Side-chain variants of a nanobody against a methyltransferase DNA-binding domain

The target is a bacterial methylated-DNA-[protein]-cysteine S-methyltransferase DNA binding domain-containing protein.

Target sequence: MSGPLYESIYRLVRQVPPGKVVTYGQVARVVGGCSARMVGFAMAALQEGMNVPWQRVINAKGRISPHGFGYGSALQKQLLEEEGIIFRPDGSIDFDVYGWLPAESFYREE

Starting nanobody, numbered sequentially rather than by an antibody scheme: QVQLVESGGGVVQPGRSLRLSCAASGFSISRYWLGWYRQAPGKQRELVASIDSDGDTINYADSVKGRFTISRDNSKNTMYLQMNSLKPEDTAVYYCATGTMDDDDEDFTMHWGQGTQVTVSS

In silico complex, binder last:
């Protein structure tokens, strides 16, 4: 069973809609009390059936992780393309089009 | 120069035990997530067991719960997988793994050992 921090990371990532992406750093900042590296560890720790859209977490340059968290980068790319994301020729994703901004909801009065 | 070297694989009969070792160099395992994966022929790698960087959070795949135990010895920079009650379905190449992150790009890189073969023959 994953720990409370990992569960917080998973809850946030589950909110990222299909066809949208976030960075490791964005997830870490919204969750708080963790680093981008710990977000990476949480994605690597995923088990089948946890229903976390790990494919939507990318690096700060808009690129996918080299290993796709043990599943391979080809699978991550395929999943994102099936969601409607179009990669630039250099392999990056346009954050202006595809970025999801959890910080906007973070600053809402609730 | 992150390196991981697995050892301890072999051919065993069903119901027997094996202990795998993963010797790490180029980093200290005490602050890293560590995992054991396996890959059977024609299948994707699957995460079998993991231990979080705090050393207290441990996860197992359902297929190995109660039979496999992950552990680490920080003083030897070595992770272990104790595999009891082995079944033919456990036949695979077993890999140890960790991840690192580049500060500038947030590029999360998985690092793998060479793998060690475990064969459980009836």
């Amino acid at each position: 069973m994953s720990g409370p921090l990992y569960e917080s990371i998973y809850r946030l990532v589950r909110q990222v809609p299909p066809g949208k992406v976030v960075t490791y750093g964005q997830v870490a900042r919204v969750v708080g009390g963790c680093s981008a590296r710990m977000v990476g560890f949480a994605m690597a720790a995923l088990q089948e059936g946890m229903n976390v859209p790990w494919q939507r977490v990318i690096n700060a340059k808009g690129r996918i992780s080299p290993h796709g968290f043990g599943y391979g980068s080809a699978l991550q790319k395929q999943l994102l393309e099936e969601e409607g994301i179009i990669f630039r020729p250099d392999g990056s994703i346009d954050f202006d089009v595809y970025g999801w901004l959890p910080a906007e909801s973070f600053y809402r009065e609730e | 120069q992150v390196q991981l070297v697995e050892s301890g694989g072999g051919v065993v009969q069903p119901g027997r035990s094996l202990r795998l070792s993963c010797a790490a160099s180029g980093f200290s395992i005490s602050r890293y997530w560590l995992g054991w994966y396996r890959q059977a022929p024609g299948k994707q790698r699957e995460l079998v067991a993991s231990i979080d960087s705090d050393g207290d959070t441990i996860n197992y795949a359902d297929s190995v719960k109660g039979r496999f135990t992950i552990s680490r010895d920080n003083s030897k920079n070595t992770m272990y997988l104790q595999m009891n009650s082995l079944k033919p379905e456990d036949t695979a190449v077993y890999y140890c793994a960790t991840g690192t992150m580049d500060d500038d790009d947030e590029d999360f890189t998985m690092h793998w050992g060479q793998g060690t073969q475990v064969t459980v023959s009836s």

All structures and outcomes here are computed predictions, untested by experiment.

The first mutant is F108Y, in the binder's CDR3, where the phenylalanine rests against target residues Y24, G40, F41, A44 and F69. The mutation is predicted to weaken binding. The tyrosine keeps most of these neighbours and its backbone hydrogen bonds to target S65, but the A44 contact disappears. This largely nonpolar patch probably accommodates a hydroxyl poorly, and the starting design remains the baseline.

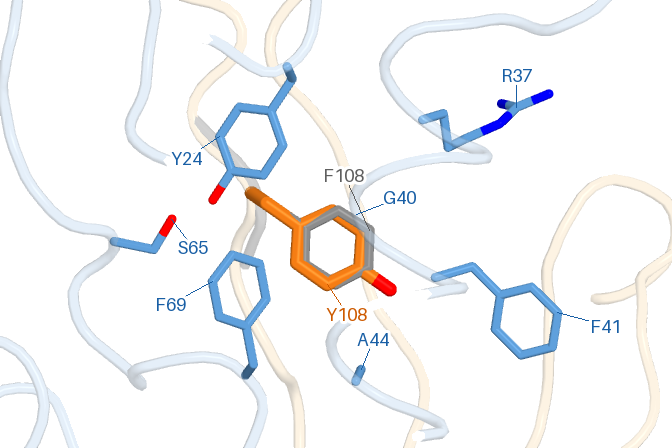
F108Y beside target Y24, F41, A44 and F69, with the old side chain gray, the new one orange and target residues blue. The close-ups each come from a single predicted structure, whose polar contacts are dashed; the discussion ignores those that don't recur across predictions.

D105T changes a CDR3 aspartate that forms a salt bridge with target K61 and a backbone-to-backbone hydrogen bond with target A60. Computed binding goes up, and this mutant becomes the baseline. Threonine gives up the salt bridge but still touches K61 and keeps the backbone bond. Next door, binder E106 gains hydrogen bonds to target Y24, A60 and S65. A better-seated loop may outweigh both the lost charge pair and some lost packing at binder F108.

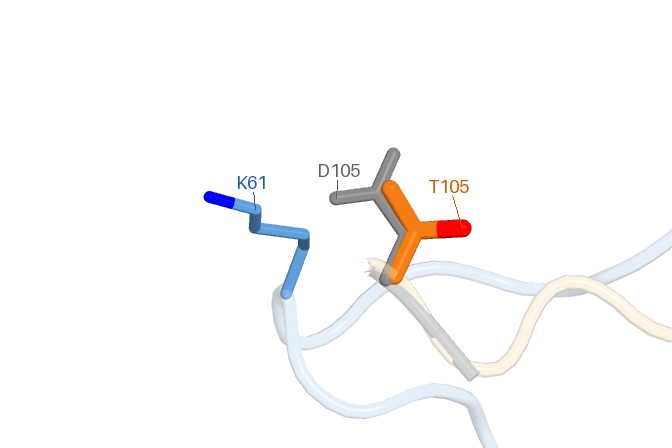
D105T beside target K61.

M101F replaces a CDR3 methionine lying against target Y24, A36 and R37. Predicted affinity is lower. The ring reaches the same residues, but binder E106 loses its contact with target A36 and its bond to S65. A rigid ring may fit here only by disturbing the rest of the loop.

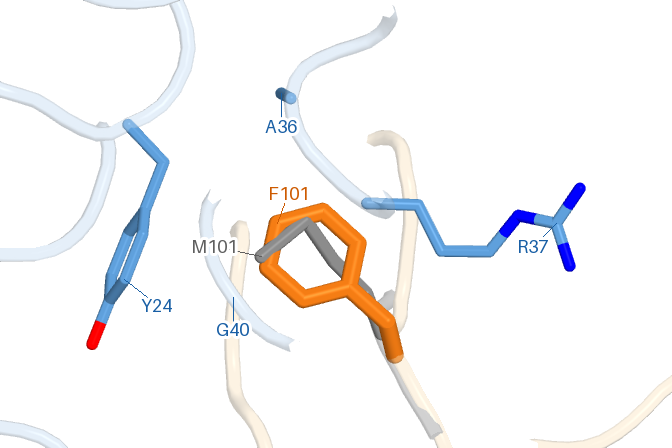
M101F among target Y24, A36, R37 and G40.

In CDR1, W33M removes a tryptophan that meets target F41, A44 and A45. The result is a predicted gain, and the baseline becomes W33M/D105T. The nanobody shifts on the target, placing the methionine against target R37, M38 and F41. In the binder's framework, Y37 now reaches target F41 and A45, and Q44 reaches target Q47. The slimmer side chain seems to allow a better overall fit.

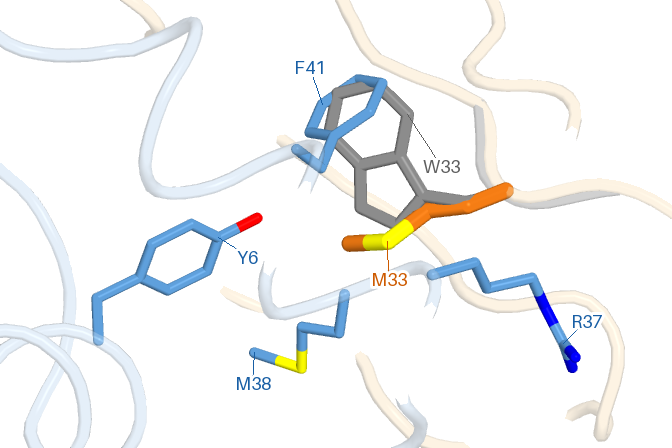
W33M near target Y6, R37, M38 and F41, with the old binder superimposed on the new pose.

Y32A trims the neighbouring CDR1 tyrosine, which only grazes target R37. Predicted affinity is higher, so Y32A/W33M/D105T is carried forward. Alanine has equally little contact with R37, while the backbone of binder R45 gains a hydrogen bond to target Q47. The local contacts do not explain the gain, though removing bulk may help the binder settle.

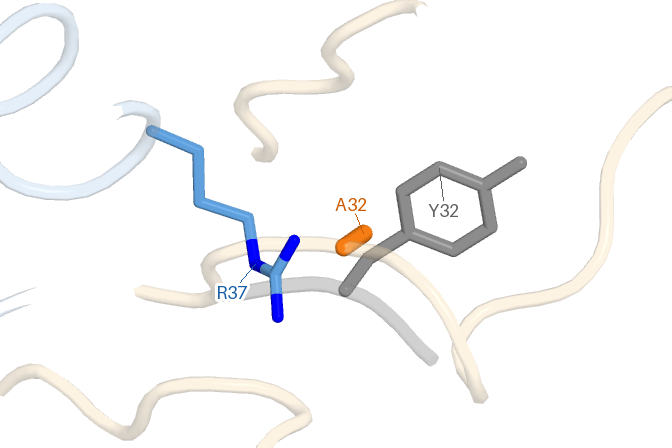
Y32A beside target R37.

D54N neutralizes a CDR2 aspartate that is salt-bridged to target R37. Computed binding is essentially unchanged, and the baseline keeps its aspartate. Asparagine hydrogen bonds to the same arginine, which suggests that a neutral polar partner suffices at this position.

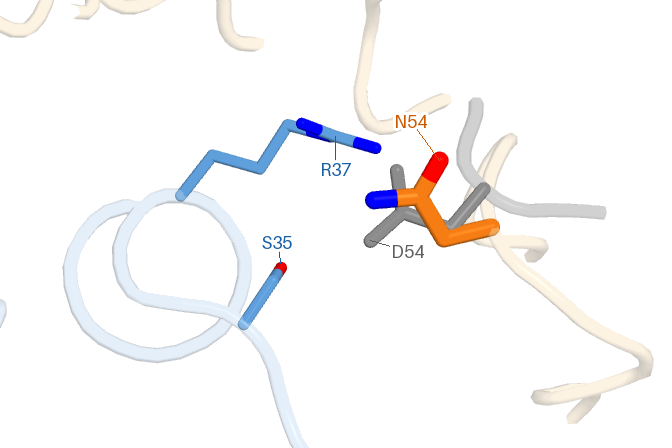
D54N near target S35 and R37.

F108Y is now made in the current baseline, where the phenylalanine contacts target Y24, R37, G40, F41 and F69. It brings a predicted loss. The tyrosine hydrogen bonds to the backbone of target R37 and F41, and through its own backbone to S65, but no longer lies snugly against F41 or F69. The new bonds apparently fail to repay the lost packing and the cost of taking a hydroxyl out of water.

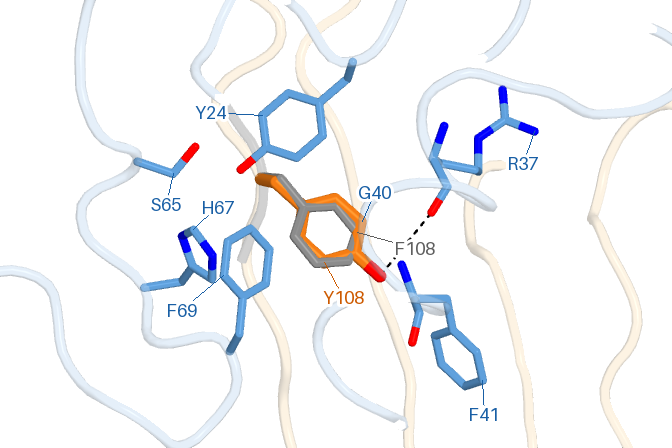
F108Y among target Y24, R37, F41, S65 and F69.

M101D puts a carboxylate in place of the CDR3 methionine that spans target Y24, A36 and R37. Computed binding goes down sharply. Aspartate forms a salt bridge with R37 but leaves Y24 and A36, and binder T105 loses its backbone bond to target A60. Charge pairing seems a poor substitute for a long nonpolar chain that fills this space.

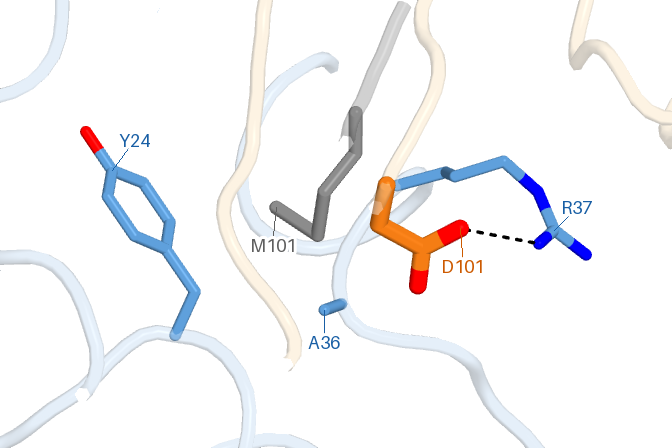
M101D beside target Y24, A36 and R37.

A32W enlarges the CDR1 alanine, which has only marginal contact with target R37. This mutation is predicted to weaken binding. The indole does lie against the arginine, but binder M33 loses its own contact there, and binder Y37 and R45 lose theirs with target A45 and Q47, respectively. As with the original tyrosine, a large ring at this position may hinder the seating of other residues.

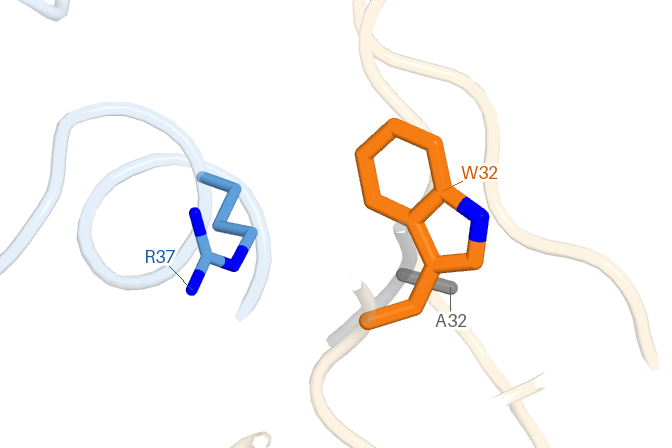
A32W beside target R37.

N59F alters the binder's CDR2 asparagine that leans on target Y6. Predicted affinity stays about level, and the mutation is not kept. Phenylalanine retains Y6 and also touches target M1, S2 and G3. These belong to a probably mobile chain end, where extra contact may be worth little.

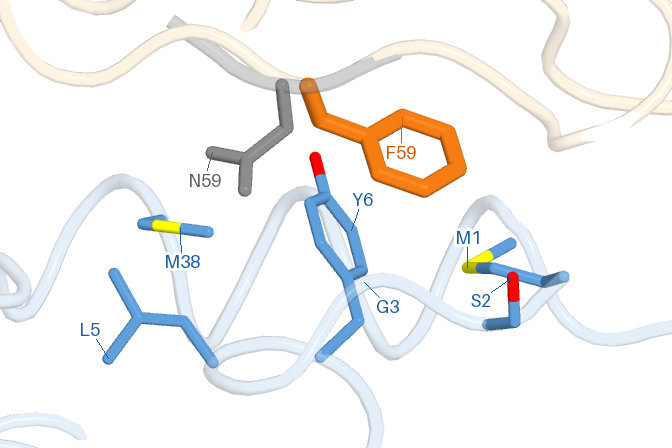
N59F near target M1, S2, G3 and Y6.

D52R reverses the charge of a CDR2 aspartate that hydrogen bonds to target S35 and forms a salt bridge with target R37. A large predicted loss follows. The new arginine finds the backbone of target G33 and touches M38, but both original interactions vanish, as does the bond from binder S50 to target Y6. Repulsion from R37 probably adds to the cost.

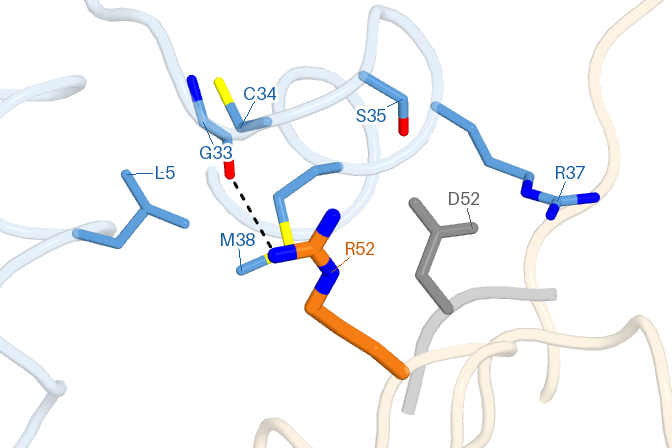
D52R among target G33, S35, R37 and M38.

N59D gives a negative charge to the CDR2 position where asparagine touches target Y6. Computed binding hardly moves, leaving the baseline as it is. Aspartate keeps that contact and adds a hydrogen bond to the backbone of target G3. The position appears tolerant, since aromatic, amide and acidic side chains all fare alike.

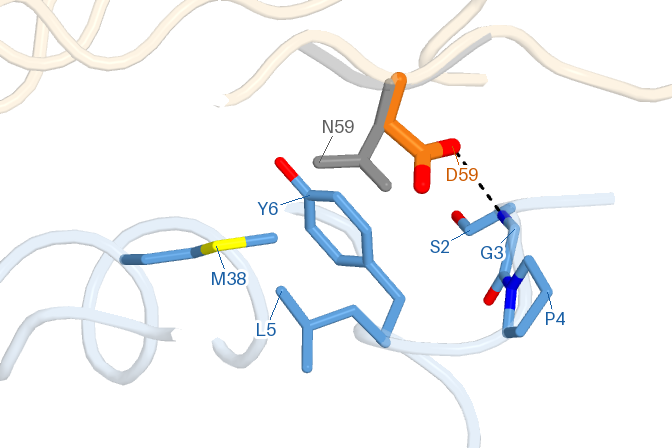
N59D near target S2, G3 and Y6.

D52K places lysine at the CDR2 site where aspartate engages target S35 and R37. Predicted affinity is much lower. Lysine is left resting on target M38, and binder M33 and S53 also lose their contacts with R37. Both basic replacements thus point to the same likely cause, a positive charge where the target's arginine favors a negative one.

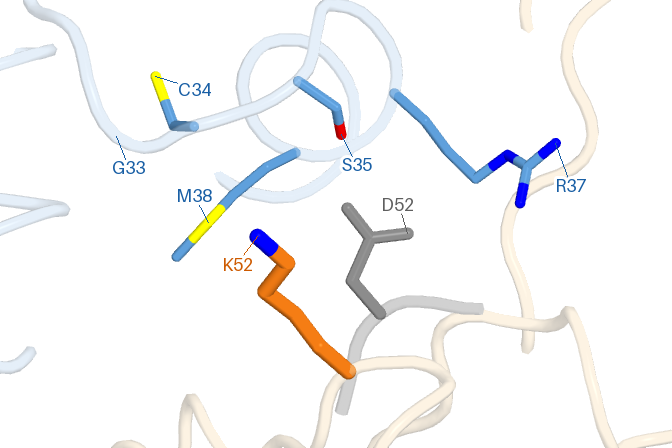
D52K beside target S35, R37 and M38.

F108V shortens the CDR3 side chain that sits among target Y24, R37, G40, F41 and F69. It is predicted to weaken binding greatly. Valine touches target Y24, A36 and R37 but misses G40, F41 and F69, while binder M101 and E106 lose their packing against Y24. A small branched residue probably underfills the site and unsettles the surrounding loop.

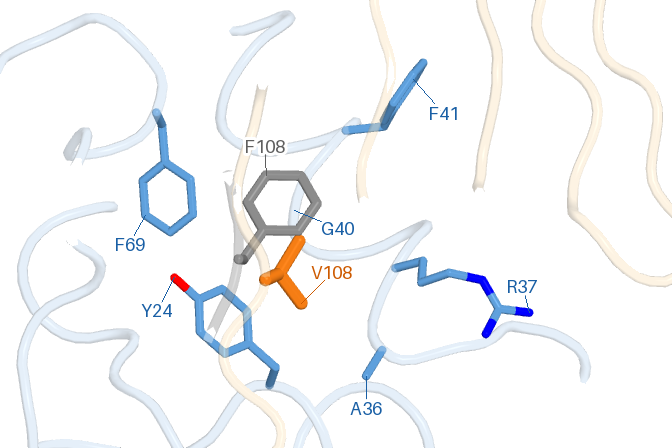
F108V among target Y24, A36, R37, F41 and F69.

T98L changes a threonine near the start of CDR3 that scarcely reaches target F41. There is no appreciable predicted change, and threonine stays. Leucine makes just as little contact, so its added nonpolar surface seems to go unused.

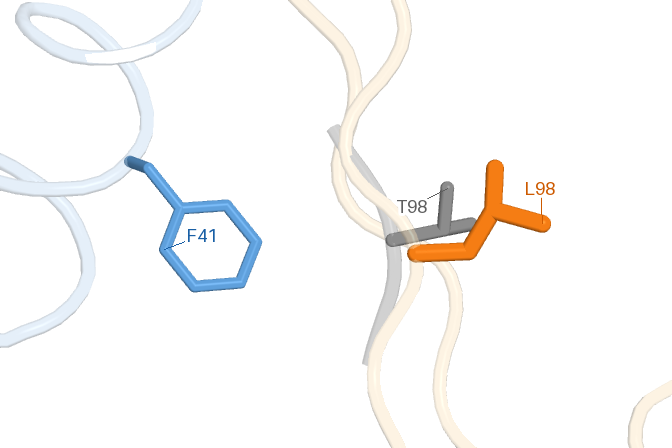
T98L near target F41.

D107Y replaces a CDR3 aspartate that hydrogen bonds to the target's N59. Computed binding is about the same, and the baseline stands. Tyrosine drops that bond and lies against target P66 instead, plausibly an even trade.

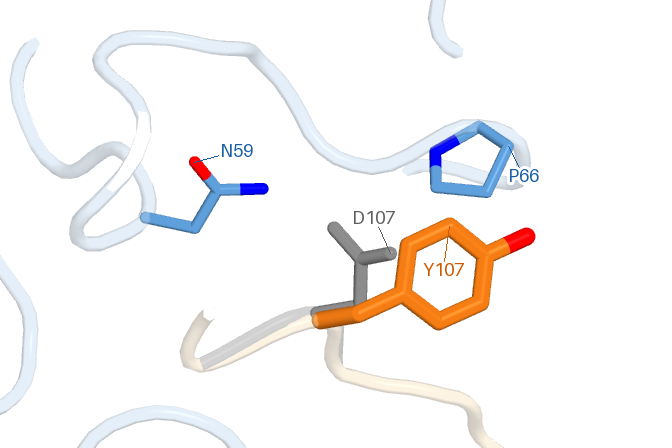
D107Y near target N59 and P66.

M33F puts a ring in place of the CDR1 methionine that contacts target R37, M38 and F41. Computed binding goes down. Phenylalanine touches the same residues, so the contacts alone do not explain the loss. Since methionine also outranks tryptophan, a flexible chain may follow this surface better than a flat ring.

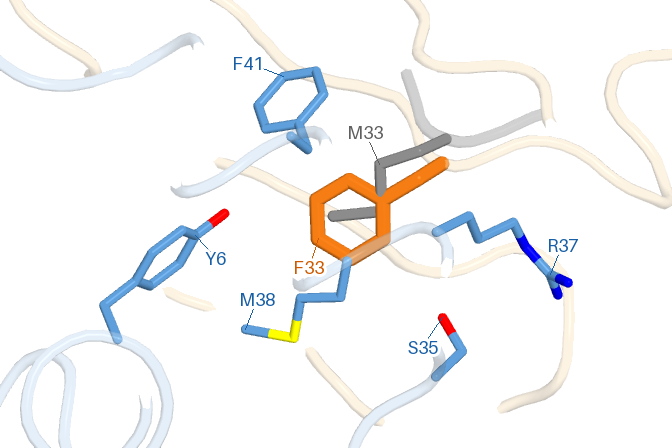
M33F among target R37, M38 and F41.

The best design of the series is Y32A/W33M/D105T, with a confidently modelled interface and a large predicted gain over the start.

Its sequence is: QVQLVESGGGVVQPGRSLRLSCAASGFSISRAMLGWYRQAPGKQRELVASIDSDGDTINYADSVKGRFTISRDNSKNTMYLQMNSLKPEDTAVYYCATGTMDDDTEDFTMHWGQGTQVTVSS

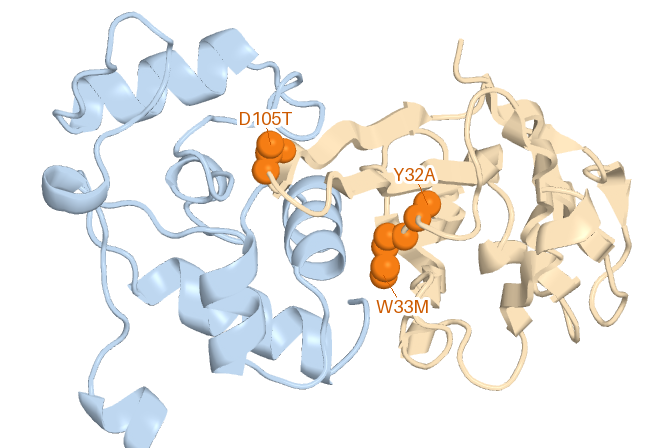
The whole final complex, with the target pale blue, the binder pale orange and side chains that differ from the start as orange spheres.

The predictions favor a binder that covers the target helix running from A36 to A45, together with nearby Y24, using nonpolar side chains of the appropriate shape. Among the residues tried, that means phenylalanine at binder position 108 and flexible methionines at 33 and 101, supported by framework Y37 and L47 around target F41 and A45. Alanine is preferred to a large ring at binder position 32.

Around this core, the predictions favor polar partners for target R37, above all aspartate at binder position 52, while 54 accepts an acid or an amide. In CDR3, threonine is preferred to aspartate at 105, beside an E106 that hydrogen bonds to the target backbone. Binder positions 59, 98 and 107 tolerate the mutations tried without benefiting from them.

The changes most to be avoided, on predicted binding, are a positive charge at 52, a short acid at 101 and a small side chain at 108, followed by a hydroxyl on the ring at 108 and aromatic residues at 32, 33 or 101. On this target, a new hydrogen bond or salt bridge is not expected to make up for lost nonpolar fit in the core.